# Mutations in a minibinder directed at a Lentzea SMI1/KNR4 protein

The binder covered a surface of strands and loops on its target, an SMI1/KNR4 family (SUKH-1) protein from Lentzea. Acidic side chains were spread across this surface, with aromatic and aliphatic ones between them. All structures and effects on binding described here were computed rather than measured.

Target sequence: MNWSGVAAWVREHAPALHAAFLPPSGIEIGGVPPDLAAWWREFDGVDRAVLGDESPLLPLSWHPLDVVSALRRRTRADRLPIAADCFDDADLLFVDLHDGSVVTEETGREWDRVTAMLDHVLRMFERNDDPVYRLLRYEDGHINWDTRPTLTRGSHAVQ

Starting binder, 65 residues: PIYERVLELMREGKKEEYEGLAPYIEEEDAYILLELISESDFSGLQKRIFRSFVISVIHDIRARR

Backbone model:
């Protein structure tokens, strides 16, 4: 799992985001895909009181949830919330418990698995050459995500 | 106000044009935009795109100080 690479990059280059990382909860959850379980053994989401609307770890505006919040917000047996939109707490990113995919209600599958999501984030941190997303880094230790202009790059359109 | 023009361009899907207005957006306008986008009938994905842009503008404003 590439979480250690992601966390190391954030510690070095985005210390304001790193300051909000919560330590693993020690809570073991049965019935979740192995890669999600492994991630939650390393990390218990971010402290939103520290970050507010800033420094979403996941593009575009997703703050990872702690395990307790994820369980509390679960409304369907076939999926588990793993992140909330930093502006609208009711907009959730889920792991589908059948196949391990990372999905939203509006757009469907965003990543094939949690490990694929973390690999993608790490590549964007290291290279910042993704056709859809652009990483922005600030001197105060925060980050942000933006979309790239769709017409000028020949990429898939994002509105 | 500048925020009205930015919002109009967002509704029209004119990303390069509303991004071109970024140097003219003041911090007060950016916070008004965040509220207007949140209250809008934009899709969830559109709101994430537009609010992420506005946050980048706020950071650029603060970096120039």
């Amino acid at each position: 799992m590439n979480w250690s690479g992601v966390a190391a990059w954030v510690r070095e280059h985005a210390p304001a985001l790193h300051a909000a990382f919560l330590p693993p909860s020690g809570i073991e959850i049965g019935g979740v895909p192995p890669d999600l379980a492994a991630w939650w053994r390393e990390f218990d989401g971010v402290d939103r009181a520290v970050l507010g609307d800033e420094s979403p770890l996941l593009p575009l505006s997703w703050h990872p949830l702690d395990v307790v919040s994820a369980l509390r917000r679960r409304t369907r047996a076939d999926r588990l919330p793993i992140a909330a939109d930093c502006f609208d707490d009711a907009d959730l990113l889920f792991v589908d418990l059948h196949d391990g995919s990372v999905v939203t209600e509006e757009t469907g599958r965003e990543w094939d698995r949690v490990t694929a999501m973390l690999d993608h984030v790490l590549r964007m941190f290291e290279r910042n050459d993704d056709p859809v997303y652009r990483l922005l880094r600030y001197e105060d230790g925060h980050i942000n995500w933006d979309t790239r202009p769709t017409l000028t790059r020949g990429s898939h359109a994002v509105q | 106000p500048i925020y009205e023009r930015v919002l109009e361009l967002m509704r029209e899907g004119k990303k390069e044009e509303y991004e071109g207005l970024a140097p003219y957006i003041e911090e007060e306008d950016a916070y008004i935009l965040l509220e207007l986008i949140s209250e809008s009938d934009f899709s969830g994905l559109q709101k994430r795109i537009f609010r992420s842009f506005v946050i980048s503008v706020i950071h650029d404003i603060r970096a120039r100080r």

Most of the binder's contacts came from helix 4, with others from the preceding loop and helix 2. Each variant was built on the running best, initially the starting design, and compared with it.

## Helix 4 and the preceding loop

R48K altered a helix 4 arginine that lay against target Ser61, Trp62 and Asp85. Carrying R48K, the binder was predicted to bind no differently from the running best. The lysine formed salt bridges with target Asp85 and Asp91, hydrogen-bonded to Ser61 and touched Leu60 and Trp62. Either long, positive side chain apparently suited this acidic site. The mutation was not retained at this stage.

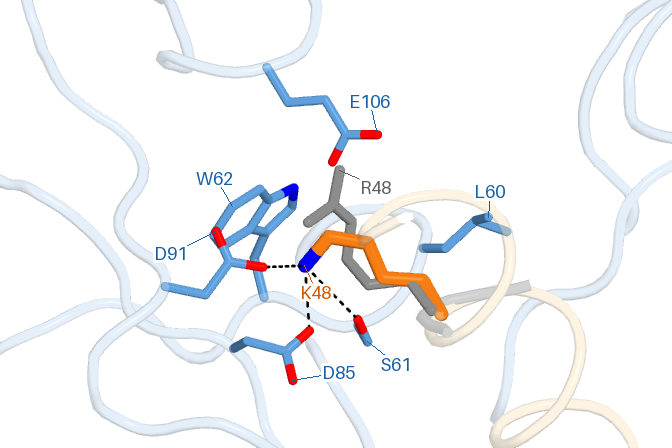
R48K among target Leu60, Ser61, Trp62, Asp85 and Asp91, with the old side chain gray, the new one orange and target residues blue. The close-ups each come from a single predicted structure, whose polar contacts are dashed; the text counts only contacts that most of the models share.

I49T replaced the neighboring isoleucine, which rested on target Leu60 and Thr147. Engineered into the running best, the mutation greatly loosened predicted binding. Threonine only grazed those two residues. Although branched like isoleucine, it is shorter and more polar, and probably left a hydrophobic patch poorly covered.

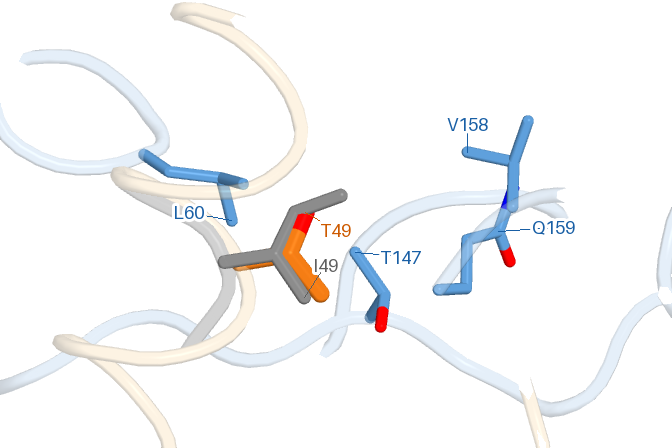
I49T beside target Leu60 and Thr147.

S43H changed the loop serine that hydrogen-bonded to target Glu106. The variant seemed, in the model, to bind far less strongly than the running best. Histidine touched Glu106 without the hydrogen bond, and binder Leu45 lost its backbone bond to the same glutamate. The bulky ring may have disturbed a loop that needed to approach the carboxylate closely.

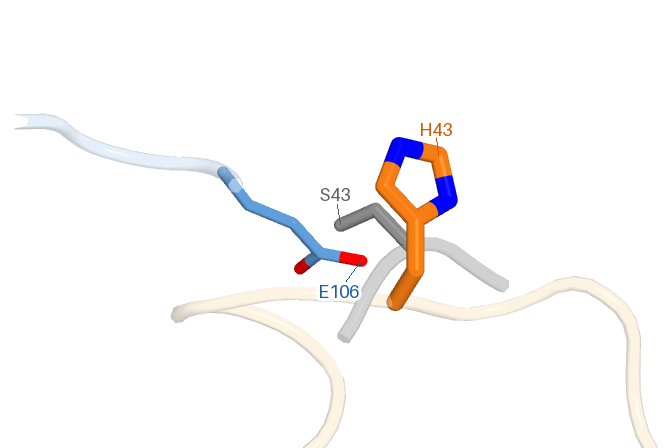
S43H next to target Glu106.

I49M/S52G/I55L changed three helix 4 residues: Ile49 on target Leu60 and Thr147, Ser52 with its backbone hydrogen bond to target Asn144, and Ile55 on target Phe87. The predicted affinity trailed that of the running best by a wide margin. Gly52 and Leu55 kept the original contacts, but Met49 no longer reached target Leu60, and binder Ser43 and Leu45 lost their bonds to target Glu106. Poorer packing and glycine's tendency to destabilize helices were both plausible causes, but the mutations could not be separated.

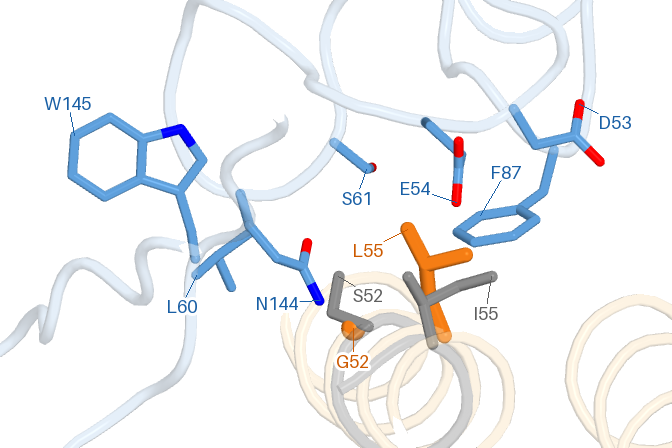
I55L and S52G near target Leu60, Phe87 and Asn144.

R51I removed a helix 4 arginine that formed a salt bridge with target Asp85 and leaned against Phe87. With this mutation, the binder was expected to be much weaker than the running best. The complex could not be modelled reliably, so no new contacts could be assigned. A short hydrophobic side chain was presumably a poor substitute for a long cation between an aromatic ring and acidic neighbors.

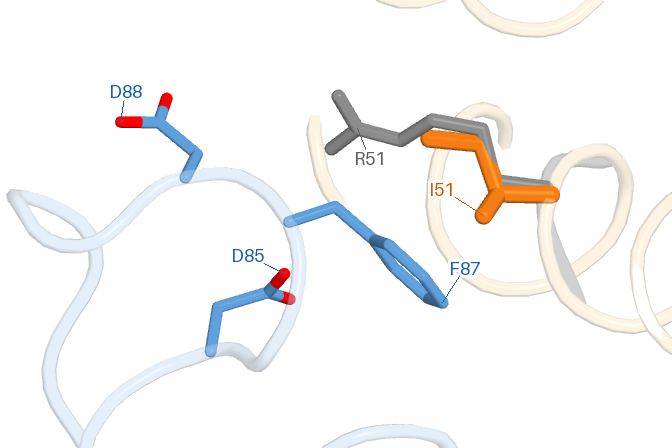
R51I with target Asp85, Phe87 and Asp88.

## The ends of helix 4 and the Phe87 face

A63E lengthened an alanine near the binder's C terminus that had no consistent contact with the target. Introduced into the running best, the mutation tightened predicted binding. The glutamate lay against target Tyr138 and Glu139 and hydrogen-bonded to the Glu139 backbone, while binder Lys15 and Glu16 gained contacts with target Arg148 and Pro149, respectively. Extending the interface evidently outweighed any repulsion from the like charge of Glu139. This variant became the running best.

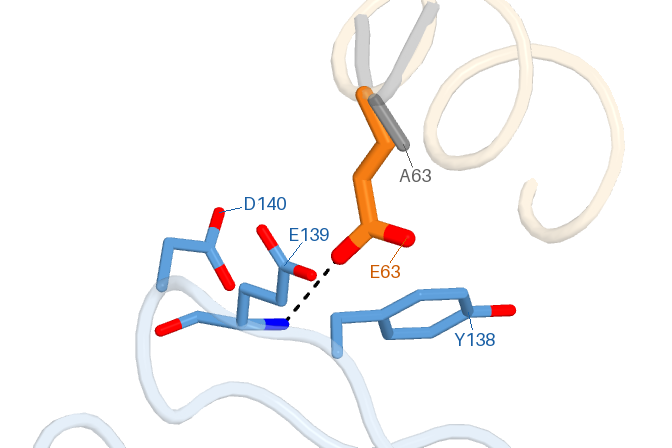
A63E alongside target Tyr138, Glu139 and Asp140.

L45M, at the other end of helix 4, replaced a leucine that touched target Thr107 and Val158 and bonded through its backbone to Glu106. The variant appeared to bind less strongly than the running best in the prediction. Methionine preserved the backbone bond but neither side-chain contact, suggesting that branched leucine fitted this edge better than a flexible, linear chain.

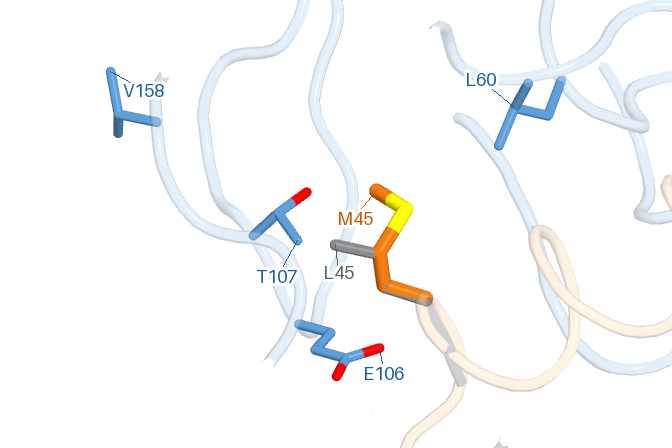
L45M near target Glu106, Thr107 and Val158.

I55K put a charge in place of the isoleucine resting on target Phe87. The computed affinity roughly equalled that of the running best. Lysine still touched Phe87, reached target Asn144 and formed salt bridges with Asp53 and Glu54. Elsewhere, however, binder Lys15 lost its salt bridge with target Asp146 and its backbone hydrogen bond to Thr147. Gains and losses may have cancelled, and Ile55 was kept.

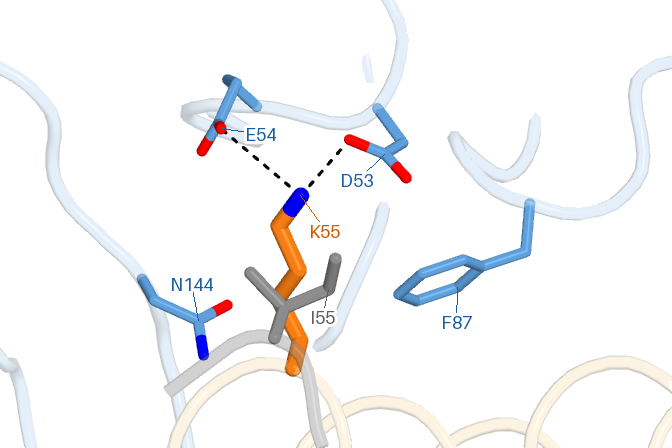
I55K among target Asp53, Glu54, Phe87 and Asn144.

## Helices 2 and 3 and their partners on helix 4

E17R/L34M/R48K combined mutations in three helices. Binder Glu17 had no lasting target contact, Leu34 just brushed target Phe87, and Arg48 lay against target Ser61, Trp62 and Asp85 while pairing with Asp91. Carrying these mutations, the binder was predicted to be about as strong as the running best. Arg17 also stayed clear of the target, Met34 settled against Phe87, and Lys48 paired with both aspartates. Binder Lys15 and Ser43 lost hydrogen bonds, perhaps offsetting those gains, and the set was not adopted.

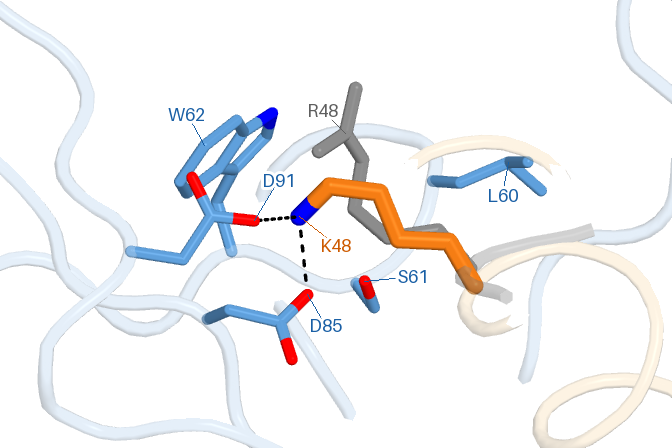
R48K, from E17R/L34M/R48K, with target Trp62, Asp85 and Asp91.

G20P/L34M/R48K made the same changes at Leu34 and Arg48 but added one at Gly20, a helix 2 residue without a stable target contact. Built into the running best, these mutations strengthened predicted binding. Met34 and Lys48 made the same contacts as in the previous variant. Pro20 did not engage the target, but adjacent Glu19 gained a salt bridge with target Arg134, while binder Arg51 lost its own with target Asp85. Proline restricts the backbone and may have positioned Glu19, although G20P was never tested alone and the previous variant also differed by E17R. All three mutations were carried forward in the new running best.

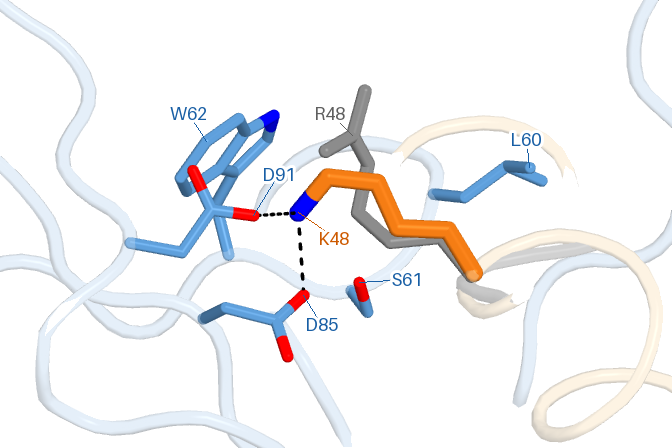
R48K, from G20P/L34M/R48K, with target Trp62, Asp85 and Asp91.

K15A/R51I/F53N altered both helix 2 and helix 4. Binder Lys15 paired with target Asp146 and ran along Thr147, Arg148 and Pro149; Arg51 leaned on target Phe87; and Phe53 skimmed target Asp146. This variant was modelled as binding far less strongly than the running best. The binder shifted on the target, with Ala15 out of contact, Ile51 still on Phe87, and Asn53 touching Asp146 and hydrogen-bonding to Thr147. The salt bridge of binder Glu19 disappeared. R51I had been damaging alone and probably contributed, but the share of each mutation was unknown.

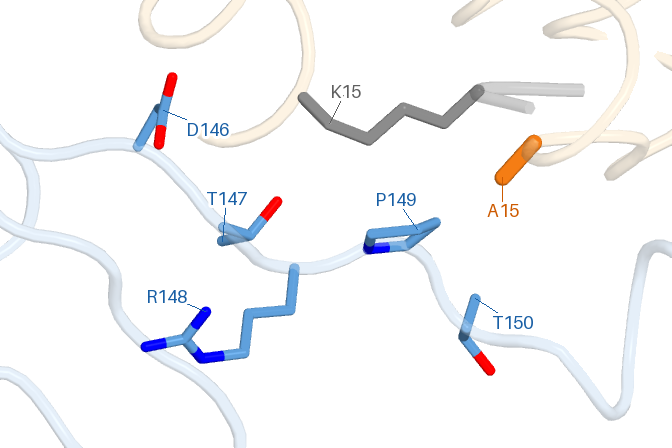
K15A, from K15A/R51I/F53N, facing target Asp146, Thr147, Arg148 and Pro149.

## The target surface from Trp62 to Pro149

I49F enlarged the isoleucine seated on target Leu60 and Thr147. The expected affinity fell below that of the running best. Phenylalanine kept both contacts and added target Val158, so the contacts alone did not explain the decline. Taken with I49T, the result suggested that this patch required a particular size and shape as well as hydrophobicity.

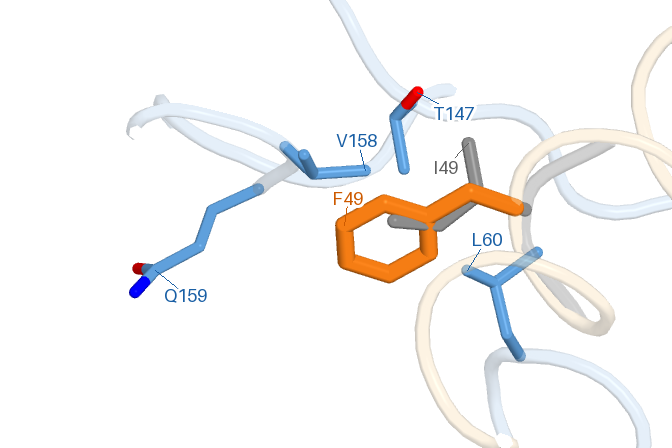
I49F against target Leu60, Thr147 and Val158.

K48I replaced the lysine that lay against target Trp62 and paired with Asp85 and Asp91. With K48I, the binder was predicted to be far weaker than the running best. No dependable binding arrangement emerged. Since arginine and lysine had both been accommodated, the likely cause was the loss of a positive charge able to reach the two aspartates.

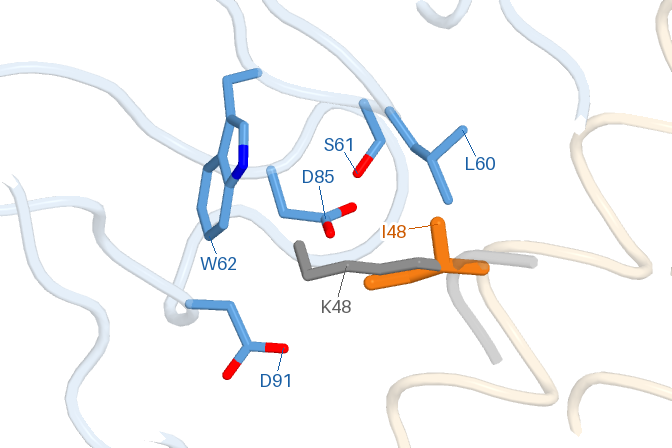
K48I near target Trp62, Asp85 and Asp91.

K15L changed the helix 2 lysine that paired with target Asp146 and lay along Thr147 to Pro149. Engineered into the running best, the mutation sharply loosened computed binding. Leucine retained only the contact with Pro149. Lysine's reach probably mattered along with its charge, since the I55K variant had lost this salt bridge without an overall penalty.

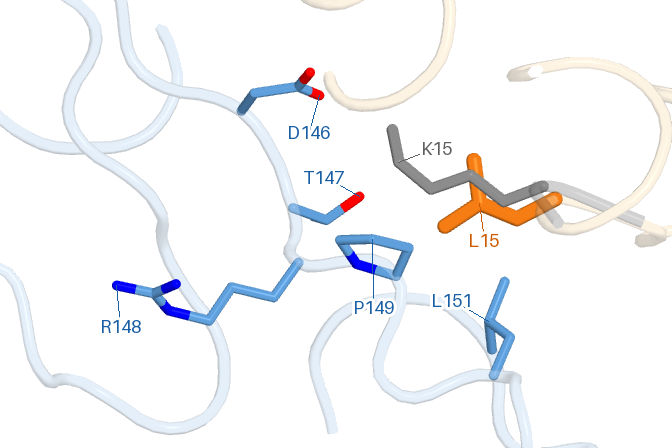
K15L beside target Asp146, Thr147, Arg148 and Pro149.

## Phe87 and the surfaces flanking it

M34Y/R51W/H59F placed large aromatic residues at three positions. Binder Met34 and Arg51 both contacted target Phe87, while His59 hydrogen-bonded to target Glu54 and nestled against Tyr138 and His142. In the prediction, the variant seemed to bind much less strongly than the running best. Tyr34 and Trp51 still touched Phe87, and Phe59 touched Glu54 and Tyr138, but the hydrogen bond and the His142 contact were gone. Crowding around Phe87, removal of the charge at position 51 and loss of the hydrogen bond could each have contributed.

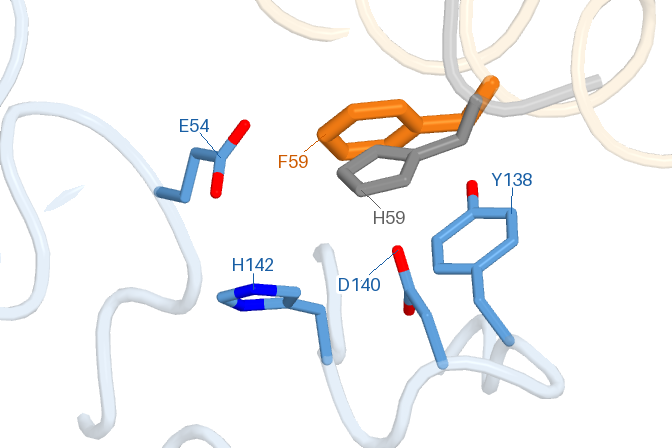
H59F, from M34Y/R51W/H59F, among target Glu54, Tyr138 and His142.

S52M enlarged the mid-helix serine that made a backbone hydrogen bond with target Asn144. The modelled affinity trailed that of the running best. Methionine kept the bond and touched target Pro56, Ser61, Phe87 and Asn144, but binder Lys48, Ile49 and Ile55 lost packing against target Asp85, Leu60 and Asn144, respectively. The larger side chain probably made its own contacts by pushing its neighbors away from theirs.

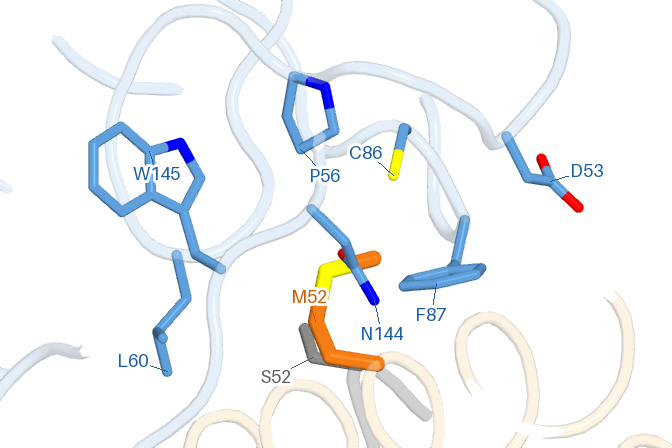
S52M surrounded by target Pro56, Leu60, Phe87 and Asn144.

K15T/G44H/K48Q replaced binder Lys15, paired with target Asp146; Gly44, bonded through its backbone to target Glu106; and Lys48, paired with target Asp85 and Asp91. Carrying this set, the binder was expected to be much weaker than the running best. Thr15 touched only target Thr152, and His44 met target Trp62 and Asp91 instead of Glu106. Gln48 hydrogen-bonded to target Ser61 and Asp85 but could not form salt bridges. The decline fitted the single mutations at positions 15 and 48, though it could not be assigned to any one change.

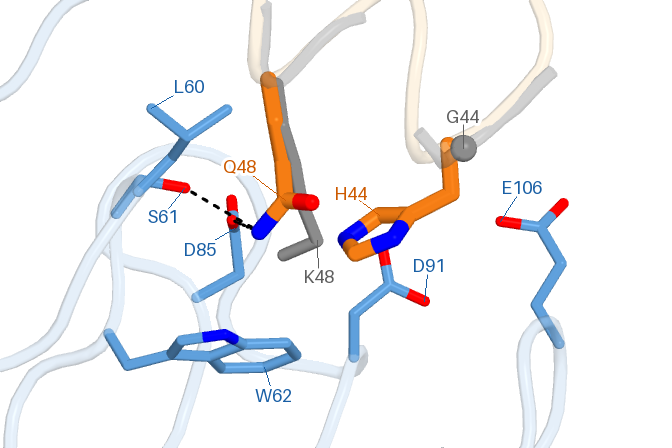
K48Q and G44H near target Ser61, Trp62, Asp85, Asp91 and Glu106.

K48A/S52Y/H59R altered the lysine at target Asp85 and Asp91, the serine at target Asn144, and the histidine at target Glu54, Tyr138 and His142. Together, the mutations severely loosened predicted binding. The binder's placement was too uncertain for contacts to be read. Removing the charge at position 48 and adding bulk at 52 had each been unfavorable before and may have acted together here, while the effect of H59R remained unresolved.

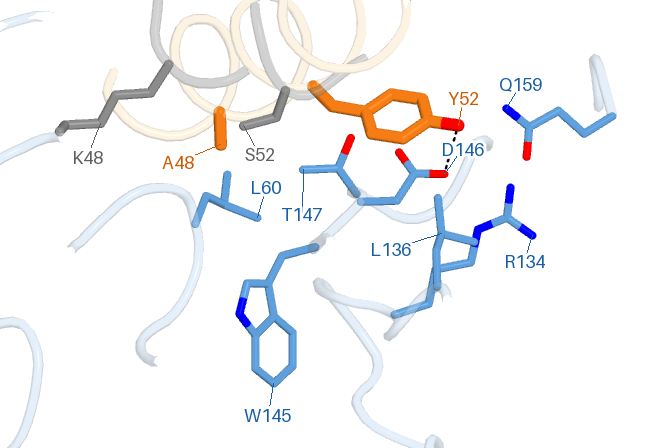
S52Y and K48A, with target Leu60, Trp145, Asp146 and Thr147.

## The complete interface

The best design overall carried G20P/L34M/R48K/A63E. It was predicted to bind far more strongly than the starting design, and its interface was modelled with confidence.

Final binder sequence: PIYERVLELMREGKKEEYEPLAPYIEEEDAYILMELISESDFSGLQKKIFRSFVISVIHDIRERR

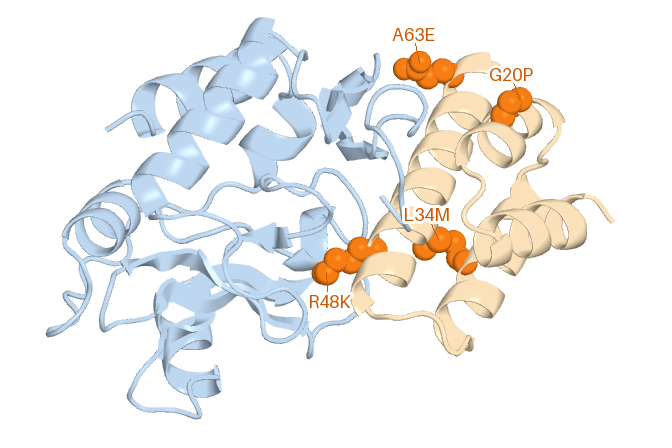
The final complex, with the target pale blue, the binder pale orange and the side chains that differ from the start as orange spheres.

The predictions favored long, positive side chains at three binder positions: lysine or arginine at 48 for target Asp85 and Asp91, lysine at 15 along target Asp146 to Pro149, and arginine at 51 beside target Phe87, even where it made no salt bridge. Hydrophobic replacements at each were strongly disfavored. Branched aliphatic residues were preferred at 49, where isoleucine covered target Leu60 and Thr147, and at 45, where leucine outperformed methionine. Position 55 accepted isoleucine or lysine.

Serine was favored over larger residues at binder position 43, facing target Glu106, and at 52, facing target Asn144. Glutamate at 63 usefully extended the interface to target Tyr138 and Glu139. Pro20 and Met34 were supported only as part of a combination, and Gly44 and His59 had been replaced only alongside other mutations. Overall, the predictions argued against removing the key cations, shrinking or enlarging Ile49, or adding bulk where the binder already lay close to the target, even when that bulk made new contacts.